Side-chain changes at the interface of an antibody Fv with RibT

This site on RibT, a protein from Lactobacillaceae, posed a problem of mixed charge. Acidic and basic side chains lay close together across helices, a strand and an exposed loop, so a binder had to accommodate both while finding partners for the backbone groups it covered. All structures and effects on binding described here came from computation, and none was measured.

Target sequence: MLVKYRDDYEKTTMGLLSFLPDFHNMKHLKAEMDWYTDGSGRQMYLWRNNHNQFTGVVGFELEDQFVLIRLLVLSPQERNDSTRKAILDAVAELFPEKRVMGTIATTPMIMRWRNIDGH

Starting antibody Fv: VH: QVQLVQSGAEVKKPGASVKVSCKASGYTFIKHAINWMRQAPGQGLEWMGWIYGLADDRTYADKFQGRVTFTLDTSISTAYMELSRLRSDDTAVYYCARTSRTMHGPYPKYWGQGTLVTVSS VL: DVVMTQSPLSLPVTLGQPASISCRSSQSLLHSDGITLLHWYLQKPGQSPQLLIYLVSNRASGVPDRFSGSGSGTDFTLKISRVEAEDVGVYYCMQSTLHPKTFGQGTKLEIK

Structure prediction before any mutation:
Amino acid sequence: MLVKYRDDYEKTTMGLLSFLPDFHNMKHLKAEMDWYTDGSGRQMYLWRNNHNQFTGVVGFELEDQFVLIRLLVLSPQERNDSTRKAILDAVAELFPEKRVMGTIATTPMIMRWRNIDGH
Amino acid sequence: QVQLVQSGAEVKKPGASVKVSCKASGYTFIKHAINWMRQAPGQGLEWMGWIYGLADDRTYADKFQGRVTFTLDTSISTAYMELSRLRSDDTAVYYCARTSRTMHGPYPKYWGQGTLVTVSS
Amino acid sequence: DVVMTQSPLSLPVTLGQPASISCRSSQSLLHSDGITLLHWYLQKPGQSPQLLIYLVSNRASGVPDRFSGSGSGTDFTLKISRVEAEDVGVYYCMQSTLHPKTFGQGTKLEIK
């Protein structure tokens, strides 16, 4: 299930984001966290699995007609298409009148997600 | 399966308000948005906005902002549209429609039968 | 607001013949992935609108394969390969790519 970011999740969120190579630098990681919390229409959610563990983070921007997925990071044991699908399905469910889209960097993941259903 | 059943026709005077109901069945009510449209006699369709229960969110078309209110009663799976300060040009058939979606995006799919609202003195 | 313009507004057609309805938007509805939230509805006499085509070209469940949709950008088309008596009614295109959602003015199809 998706859980909206709160400040008491900061350490957990930073831990998950550090799986991305760009965020091995703690100053870059903190700047990324600040970017999501400093602007309206920017959101982070944590993914809580069936064992009540936070194993992923999804970050996105809200536009009038679409949700722009900027990042999706998973802990190693949950890096699979099934978990990515569950997270993106849940994001789509949060915004029923918006289209889920990707940036240049995340578009391949979004197109793969759309093809899992054979659509 | 998915059904949307609307309240009956209404006759109102200018300046009054009307509240149209849309009872949903055949799906988990809060997990799908309800759009509202209207169609004046002999005219085309006009989108008024939508309401969504799961995230407690709603959007109104700018034209109706300040005059229309969407609400839900989740205990009876019913959506409501209330239009205030009625004018004669608000005479129309009002429709609710449930959104469905694919991985490529959302679209209104299931429509209620419509509710005629007549505004006359 | 995005204006959706349908052509023709009245479409008399002979049974068994093809029909084509144009829908044009005042702004491009194109996204970078080529997908557009453009839909087609049929409103039969005395009924509520029913979905025919969603997302430009996908037939809704139960819609015969004689109906097809195409287009991109600003120019969209609904085609009926062989018109039948039950196809009588008013056809609407609708876009939900841009806020607010808007409909075309309708095309009345009738058998001549």

Residues were numbered sequentially along each chain, not by an antibody scheme, and the binder's are marked heavy or light. Each variant was made from and compared with the current lead, initially the starting Fv.

Variant 1. Heavy T99R was combined with light H31L. Heavy Thr99 in CDR-H3 had hydrogen-bonded to and rested against target Glu97, while light His31 in CDR-L1 had only grazed target Phe66, Arg99 and Met101. The variant ranked worse. It could not be placed reliably on the target. Arginine may have been too long for the space beside Glu97, despite its complementary charge, but the two changes were not separated.

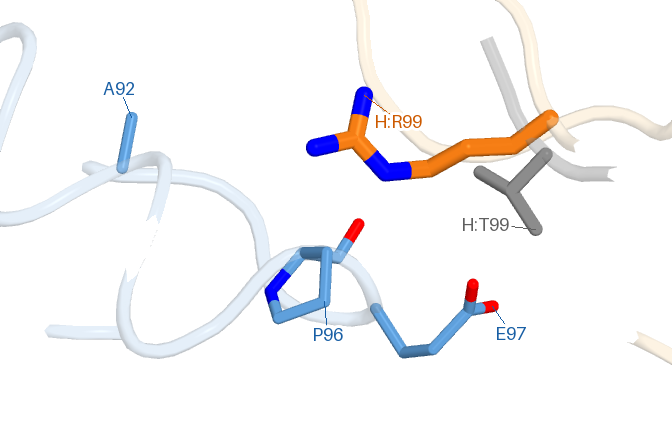
Heavy T99R beside target Ala92, Pro96 and Glu97, with the old side chain in gray, the new one in orange and target residues in blue. Here and below, any dashes link polar atoms that lie close in one sampled model; the discussion ignores those that don't recur across predictions.

Variant 2. Heavy K31V in CDR-H1 was paired with light I35L in CDR-L1. The lysine had made marginal contact with target Glu93, and the isoleucine had lain against target Arg99 and hydrogen-bonded to it through its own backbone. By the model, this variant was less likely to bind. No dependable binding geometry emerged, and the comparison could not assign the loss to either change.

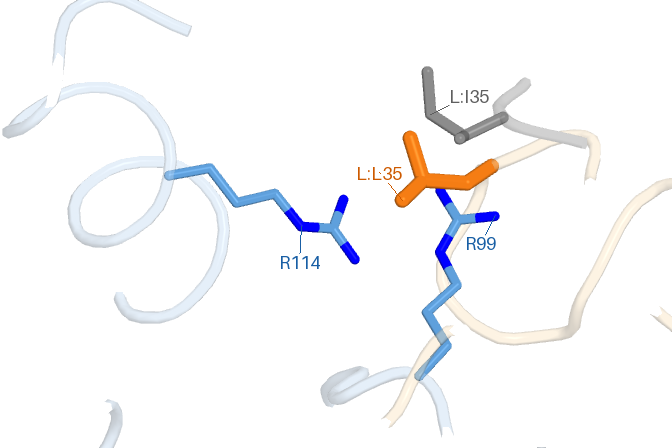
Light I35L, overlaid on the earlier design's pose, with target Arg99 and Arg114.

Variant 3. Heavy N35R replaced a CDR-H1 asparagine that had hydrogen-bonded to target Glu97. The result was a predicted loss, with no well-defined complex. Several binder side chains already surrounded this glutamate, including light Lys101, so there was probably little room for a long, charged newcomer.

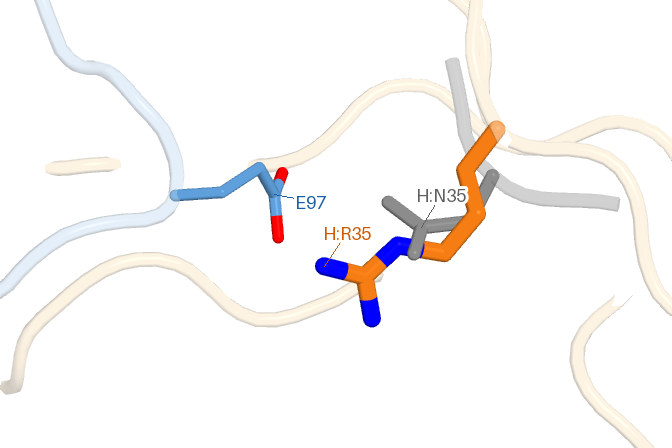
Heavy N35R, overlaid on the earlier design's pose, with target Glu97.

Variant 4. Heavy W50N and heavy Y52K removed two aromatic side chains from CDR-H2. The tryptophan had covered target Glu97, while the tyrosine had contacted target Glu93 and Pro96 and hydrogen-bonded to the Glu93 backbone. The modelled interface deteriorated, leaving the Fv's position uncertain. Loss of the indole beside Glu97 was a plausible cause, although the new lysine could also have contributed.

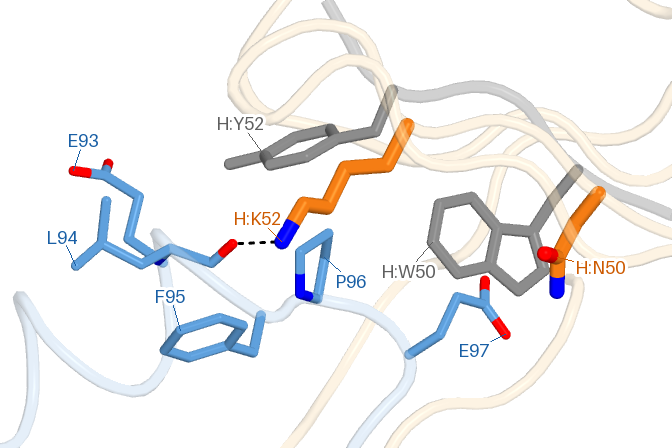
Heavy Y52K and W50N with target Glu93, Leu94, Phe95, Pro96 and Glu97.

Variant 5. Light L98Q put a polar amide in place of a CDR-L3 leucine that had only brushed target Gln65. The change was expected to hurt. No reliable pose was obtained, and the leucine's slight contact did not explain the result.

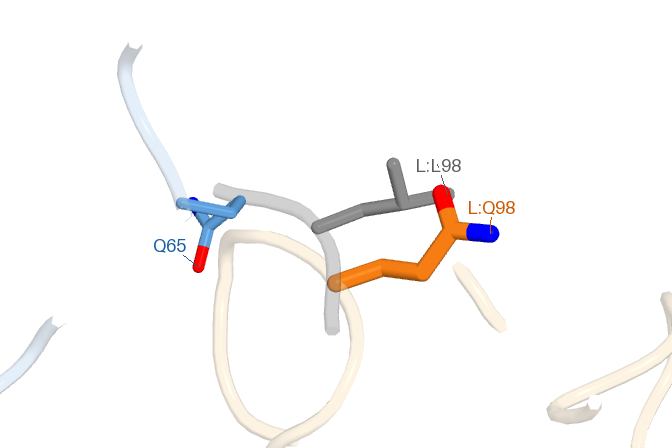
Light L98Q with target Gln65.

Variant 6. Light I35L was made alone, at the residue whose side chain and backbone had both engaged target Arg99. It ranked worse and gave no trustworthy placement, so this part of variant 2 was unfavorable by itself. Because leucine and isoleucine are isomers, the position of the branch probably mattered, either for the fit against Arg99 or for the shape of the loop.

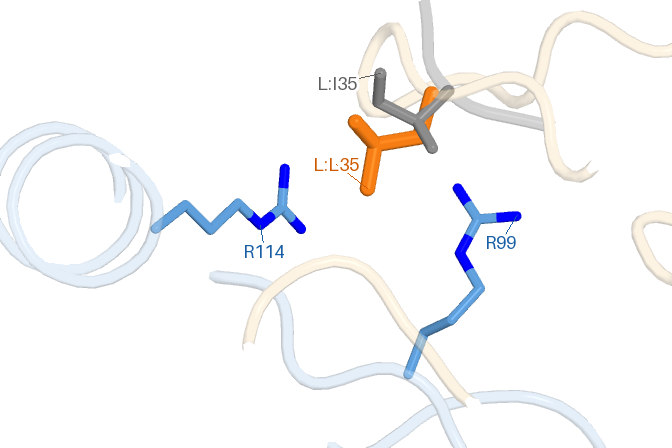
Light I35L with target Arg99 and Arg114.

Variant 7. Heavy P106T altered a CDR-H3 proline that had rested on target Pro96, Glu97 and Lys98. The model judged binding less likely and did not settle on a complex. Proline restricts the backbone, and threonine may have loosened a loop conformation that suited this stretch of RibT.

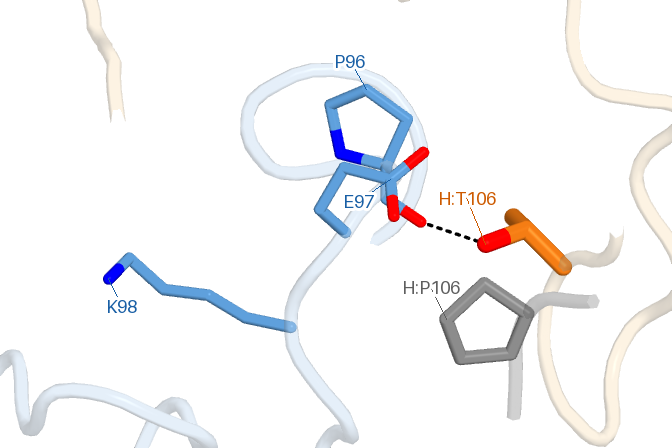
Heavy P106T with target Pro96, Glu97 and Lys98.

Variant 8. Heavy R101K exchanged one positive side chain for another in CDR-H3. The arginine had touched target Ala92 and hydrogen-bonded to the backbone of target Phe95, Pro96 and Lys98. A predicted loss followed, and the new contacts could not be assigned. Charge alone appeared insufficient: arginine's flat guanidinium can reach several carbonyls at once, an arrangement that lysine's single amino group cannot easily reproduce.

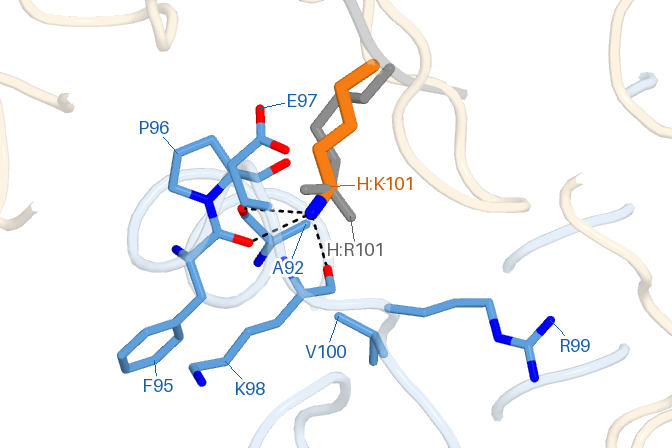
Heavy R101K with target Ala92 and the stretch from Phe95 to Val100.

Variant 9. Heavy Y52N shortened the CDR-H2 residue that had leaned on target Glu93 and Pro96 and hydrogen-bonded to the Glu93 backbone. The modelled interface improved, and this variant became the current lead. Heavy Asn52 kept only the Pro96 contact, but heavy Leu54 now reached target Leu94 and heavy Ala55 reached target Phe95. Elsewhere, heavy Met103 lost contact with target Asp117. Removing the bulky ring probably let CDR-H2 settle closer to the two nonpolar target residues.

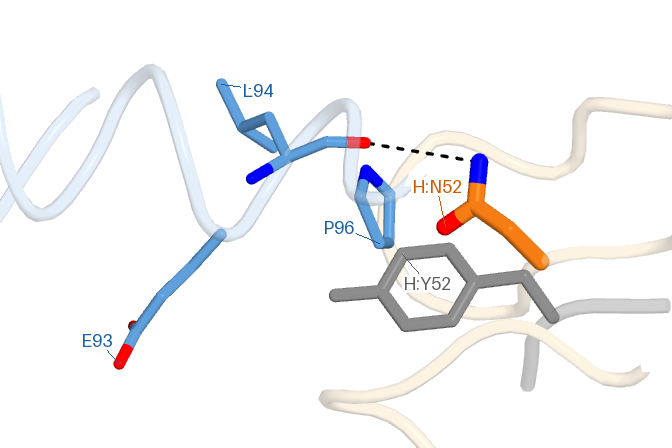
Heavy Y52N with target Glu93, Leu94 and Pro96.

Variant 10. Heavy N35D was combined with heavy H104Y in CDR-H3. The asparagine had hydrogen-bonded to target Glu97, and the histidine's backbone to target Arg99. The variant ranked far worse, with no credible bound arrangement. Aspartate would have put a negative charge in place of a hydrogen-bond donor beside Glu97, making repulsion a likely factor, though the larger tyrosine could have shared the responsibility.

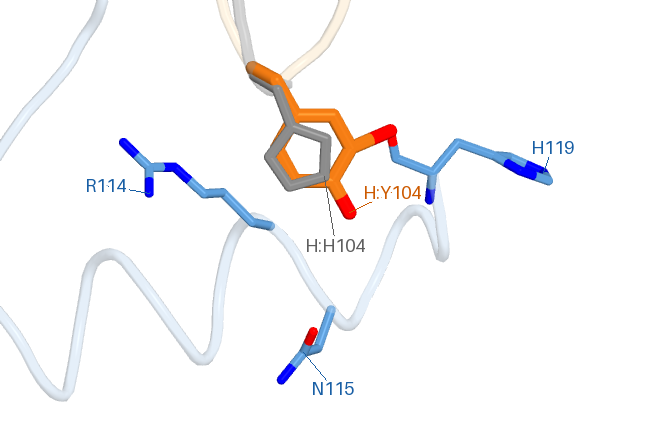
Heavy H104Y with target Arg114, Asn115 and His119.

Variant 11. Heavy L54F and heavy T99S were made together. The CDR-H2 leucine had contacted target Glu93 and Leu94, and the threonine had both packed against and hydrogen-bonded to target Glu97. The pair was expected to hurt. Heavy Phe54 retained only Leu94, and heavy Ser99 kept the hydrogen bond without the packing. Light His99 gained contact with target Gln65, while heavy Ala33 lost target Pro96. A looser fit around the target loop was the likely cost, but neither change was isolated.

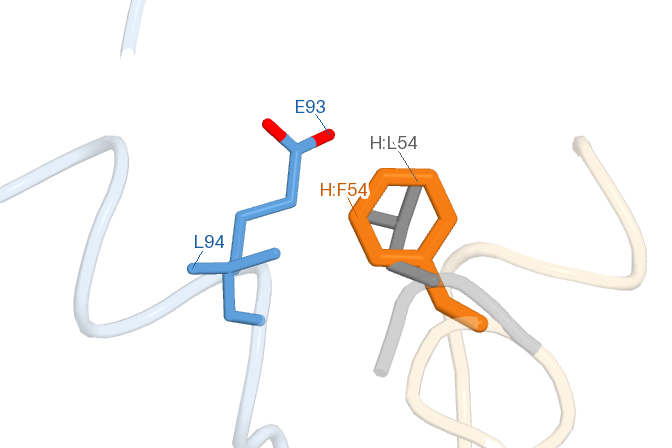
Heavy L54F with target Glu93 and Leu94.

Variant 12. Heavy M103R introduced a charge in CDR-H3, where methionine had lain against target Trp113 and Arg114. This gave a predicted gain and was carried forward. Heavy Arg103 kept both contacts, formed salt bridges with target Asp89 and Asp117, and hydrogen-bonded to the Trp113 backbone. Hydrogen bonds also appeared between heavy Arg101 and the backbone of target Ala92, and between the light Ile35 backbone and target Arg99. Arginine's aliphatic stem apparently stood in for methionine, while its charged tip gained enough to offset contact with the like-charged target Lys85.

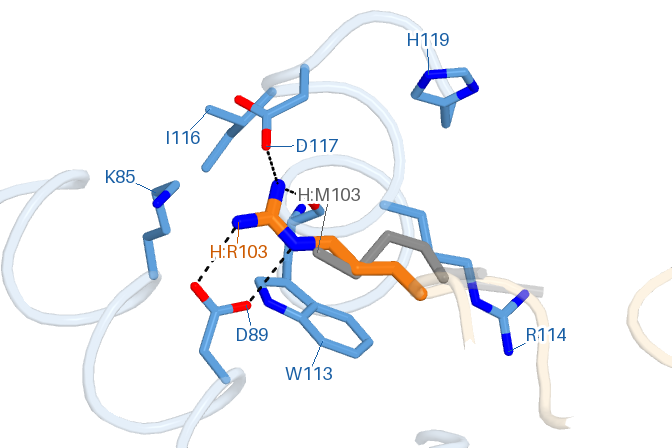
Heavy M103R with target Lys85, Asp89, Trp113, Arg114 and Asp117.

Variant 13. Heavy H104I was paired with light H31E. In the current lead, heavy His104 had contacted target Arg114 and His119 and hydrogen-bonded to the His119 backbone, while light His31 had rested on target Arg99 and Met101. By the model, the variant was more likely to bind, and both changes were kept. Heavy Ile104 lay against Arg114 and made a backbone hydrogen bond to Arg99, which light Glu31 scarcely reached. Heavy Arg103 gained a bond to the backbone of target Ile116, but the bonds that heavy Arg101 and light Ile35 had acquired in variant 12 disappeared. Better seating of CDR-H3 or added negative charge near a basic patch might have helped; their shares could not be distinguished.

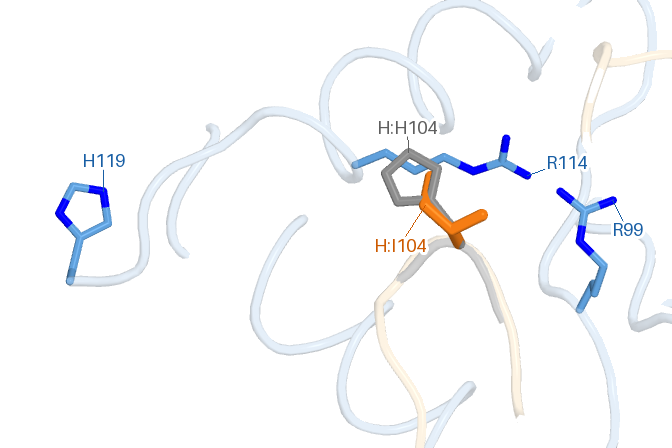
Heavy H104I with target Arg99, Arg114 and His119.

Variant 14. Light L37D placed a carboxylate where a CDR-L1 leucine had pressed against target Arg99. The variant ranked worse. Light Asp37 did form a salt bridge with Arg99, but heavy Ile104 lost its backbone hydrogen bond to that residue. The ion pair probably failed to repay the lost bond, the lost nonpolar contact and the cost of stripping water from aspartate.

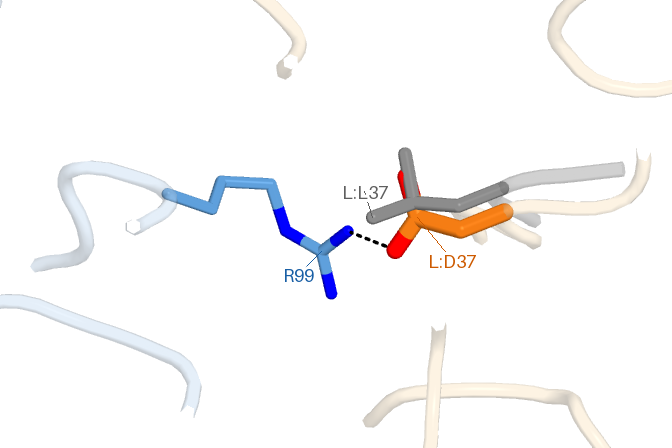
Light L37D with target Arg99.

Variant 15. Heavy P106G was combined with light D33K. The proline had contacted target Glu97, while the CDR-L1 aspartate had formed salt bridges with target Arg99 and Arg114 and touched target Met101. The modelled interface deteriorated sharply. Light Lys33 found no stable partner, and heavy Gly106 only skimmed target Pro96. Heavy Arg101 gained packing against Pro96, but target Arg99 lost its bond to heavy Ile104 and its contact with light Ile35, and target Gln65 lost its bond to light Ser96. Charge reversal beside two arginines was a likely cause, possibly compounded by glycine's flexibility.

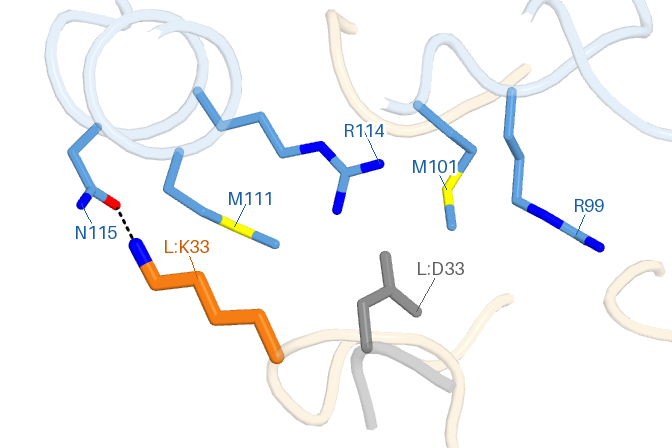
Light D33K with target Arg99, Met101, Met111, Arg114 and Asn115.

The best design overall was variant 13, which carried heavy Y52N, M103R and H104I with light H31E. It ranked far better than the starting Fv, and its interface was predicted with confidence.

Final Fv: VH: QVQLVQSGAEVKKPGASVKVSCKASGYTFIKHAINWMRQAPGQGLEWMGWINGLADDRTYADKFQGRVTFTLDTSISTAYMELSRLRSDDTAVYYCARTSRTRIGPYPKYWGQGTLVTVSS VL: DVVMTQSPLSLPVTLGQPASISCRSSQSLLESDGITLLHWYLQKPGQSPQLLIYLVSNRASGVPDRFSGSGSGTDFTLKISRVEAEDVGVYYCMQSTLHPKTFGQGTKLEIK

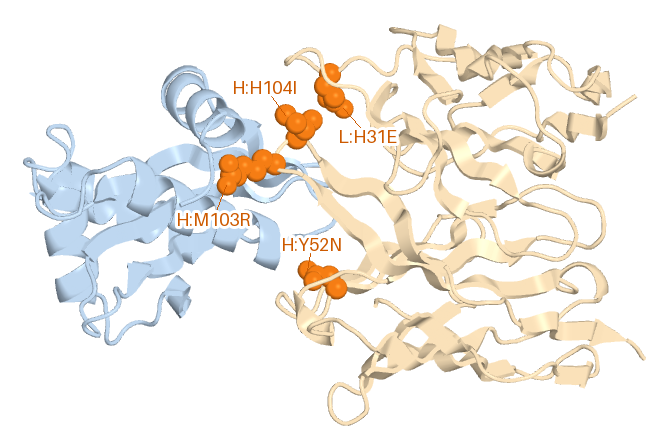
The whole final complex, with RibT in pale blue, the Fv in pale orange and side chains that differ from the start as orange spheres.

Taken together, the predictions favored a binder that enclosed target Glu97 with compact hydrogen-bond donors at heavy Asn35 and Thr99, an aromatic face at heavy Trp50 and a countercharge at light Lys101. In CDR-H3 they favored arginine at heavy 101 for the target loop's backbone, proline at heavy 106, and arginine at heavy 103 to combine packing on target Trp113 with a salt bridge to target Asp89. A small amide suited heavy 52, with heavy Leu54 and Ala55 meeting target Leu94 and Phe95. The basic patch at target Arg99 and Arg114 was best matched by acidic light Asp33 amid aliphatic side chains at light Ile35, light Leu37 and heavy Ile104, the last supported only together with light Glu31. The predictions argued against crowding Glu97 or placing an acid beside it, and against facing the basic patch with a positive charge, although some of that evidence came from paired changes. They also disfavored seemingly conservative swaps at heavy Arg101 and light Ile35, and trading the nonpolar contact at light Leu37 for a salt bridge.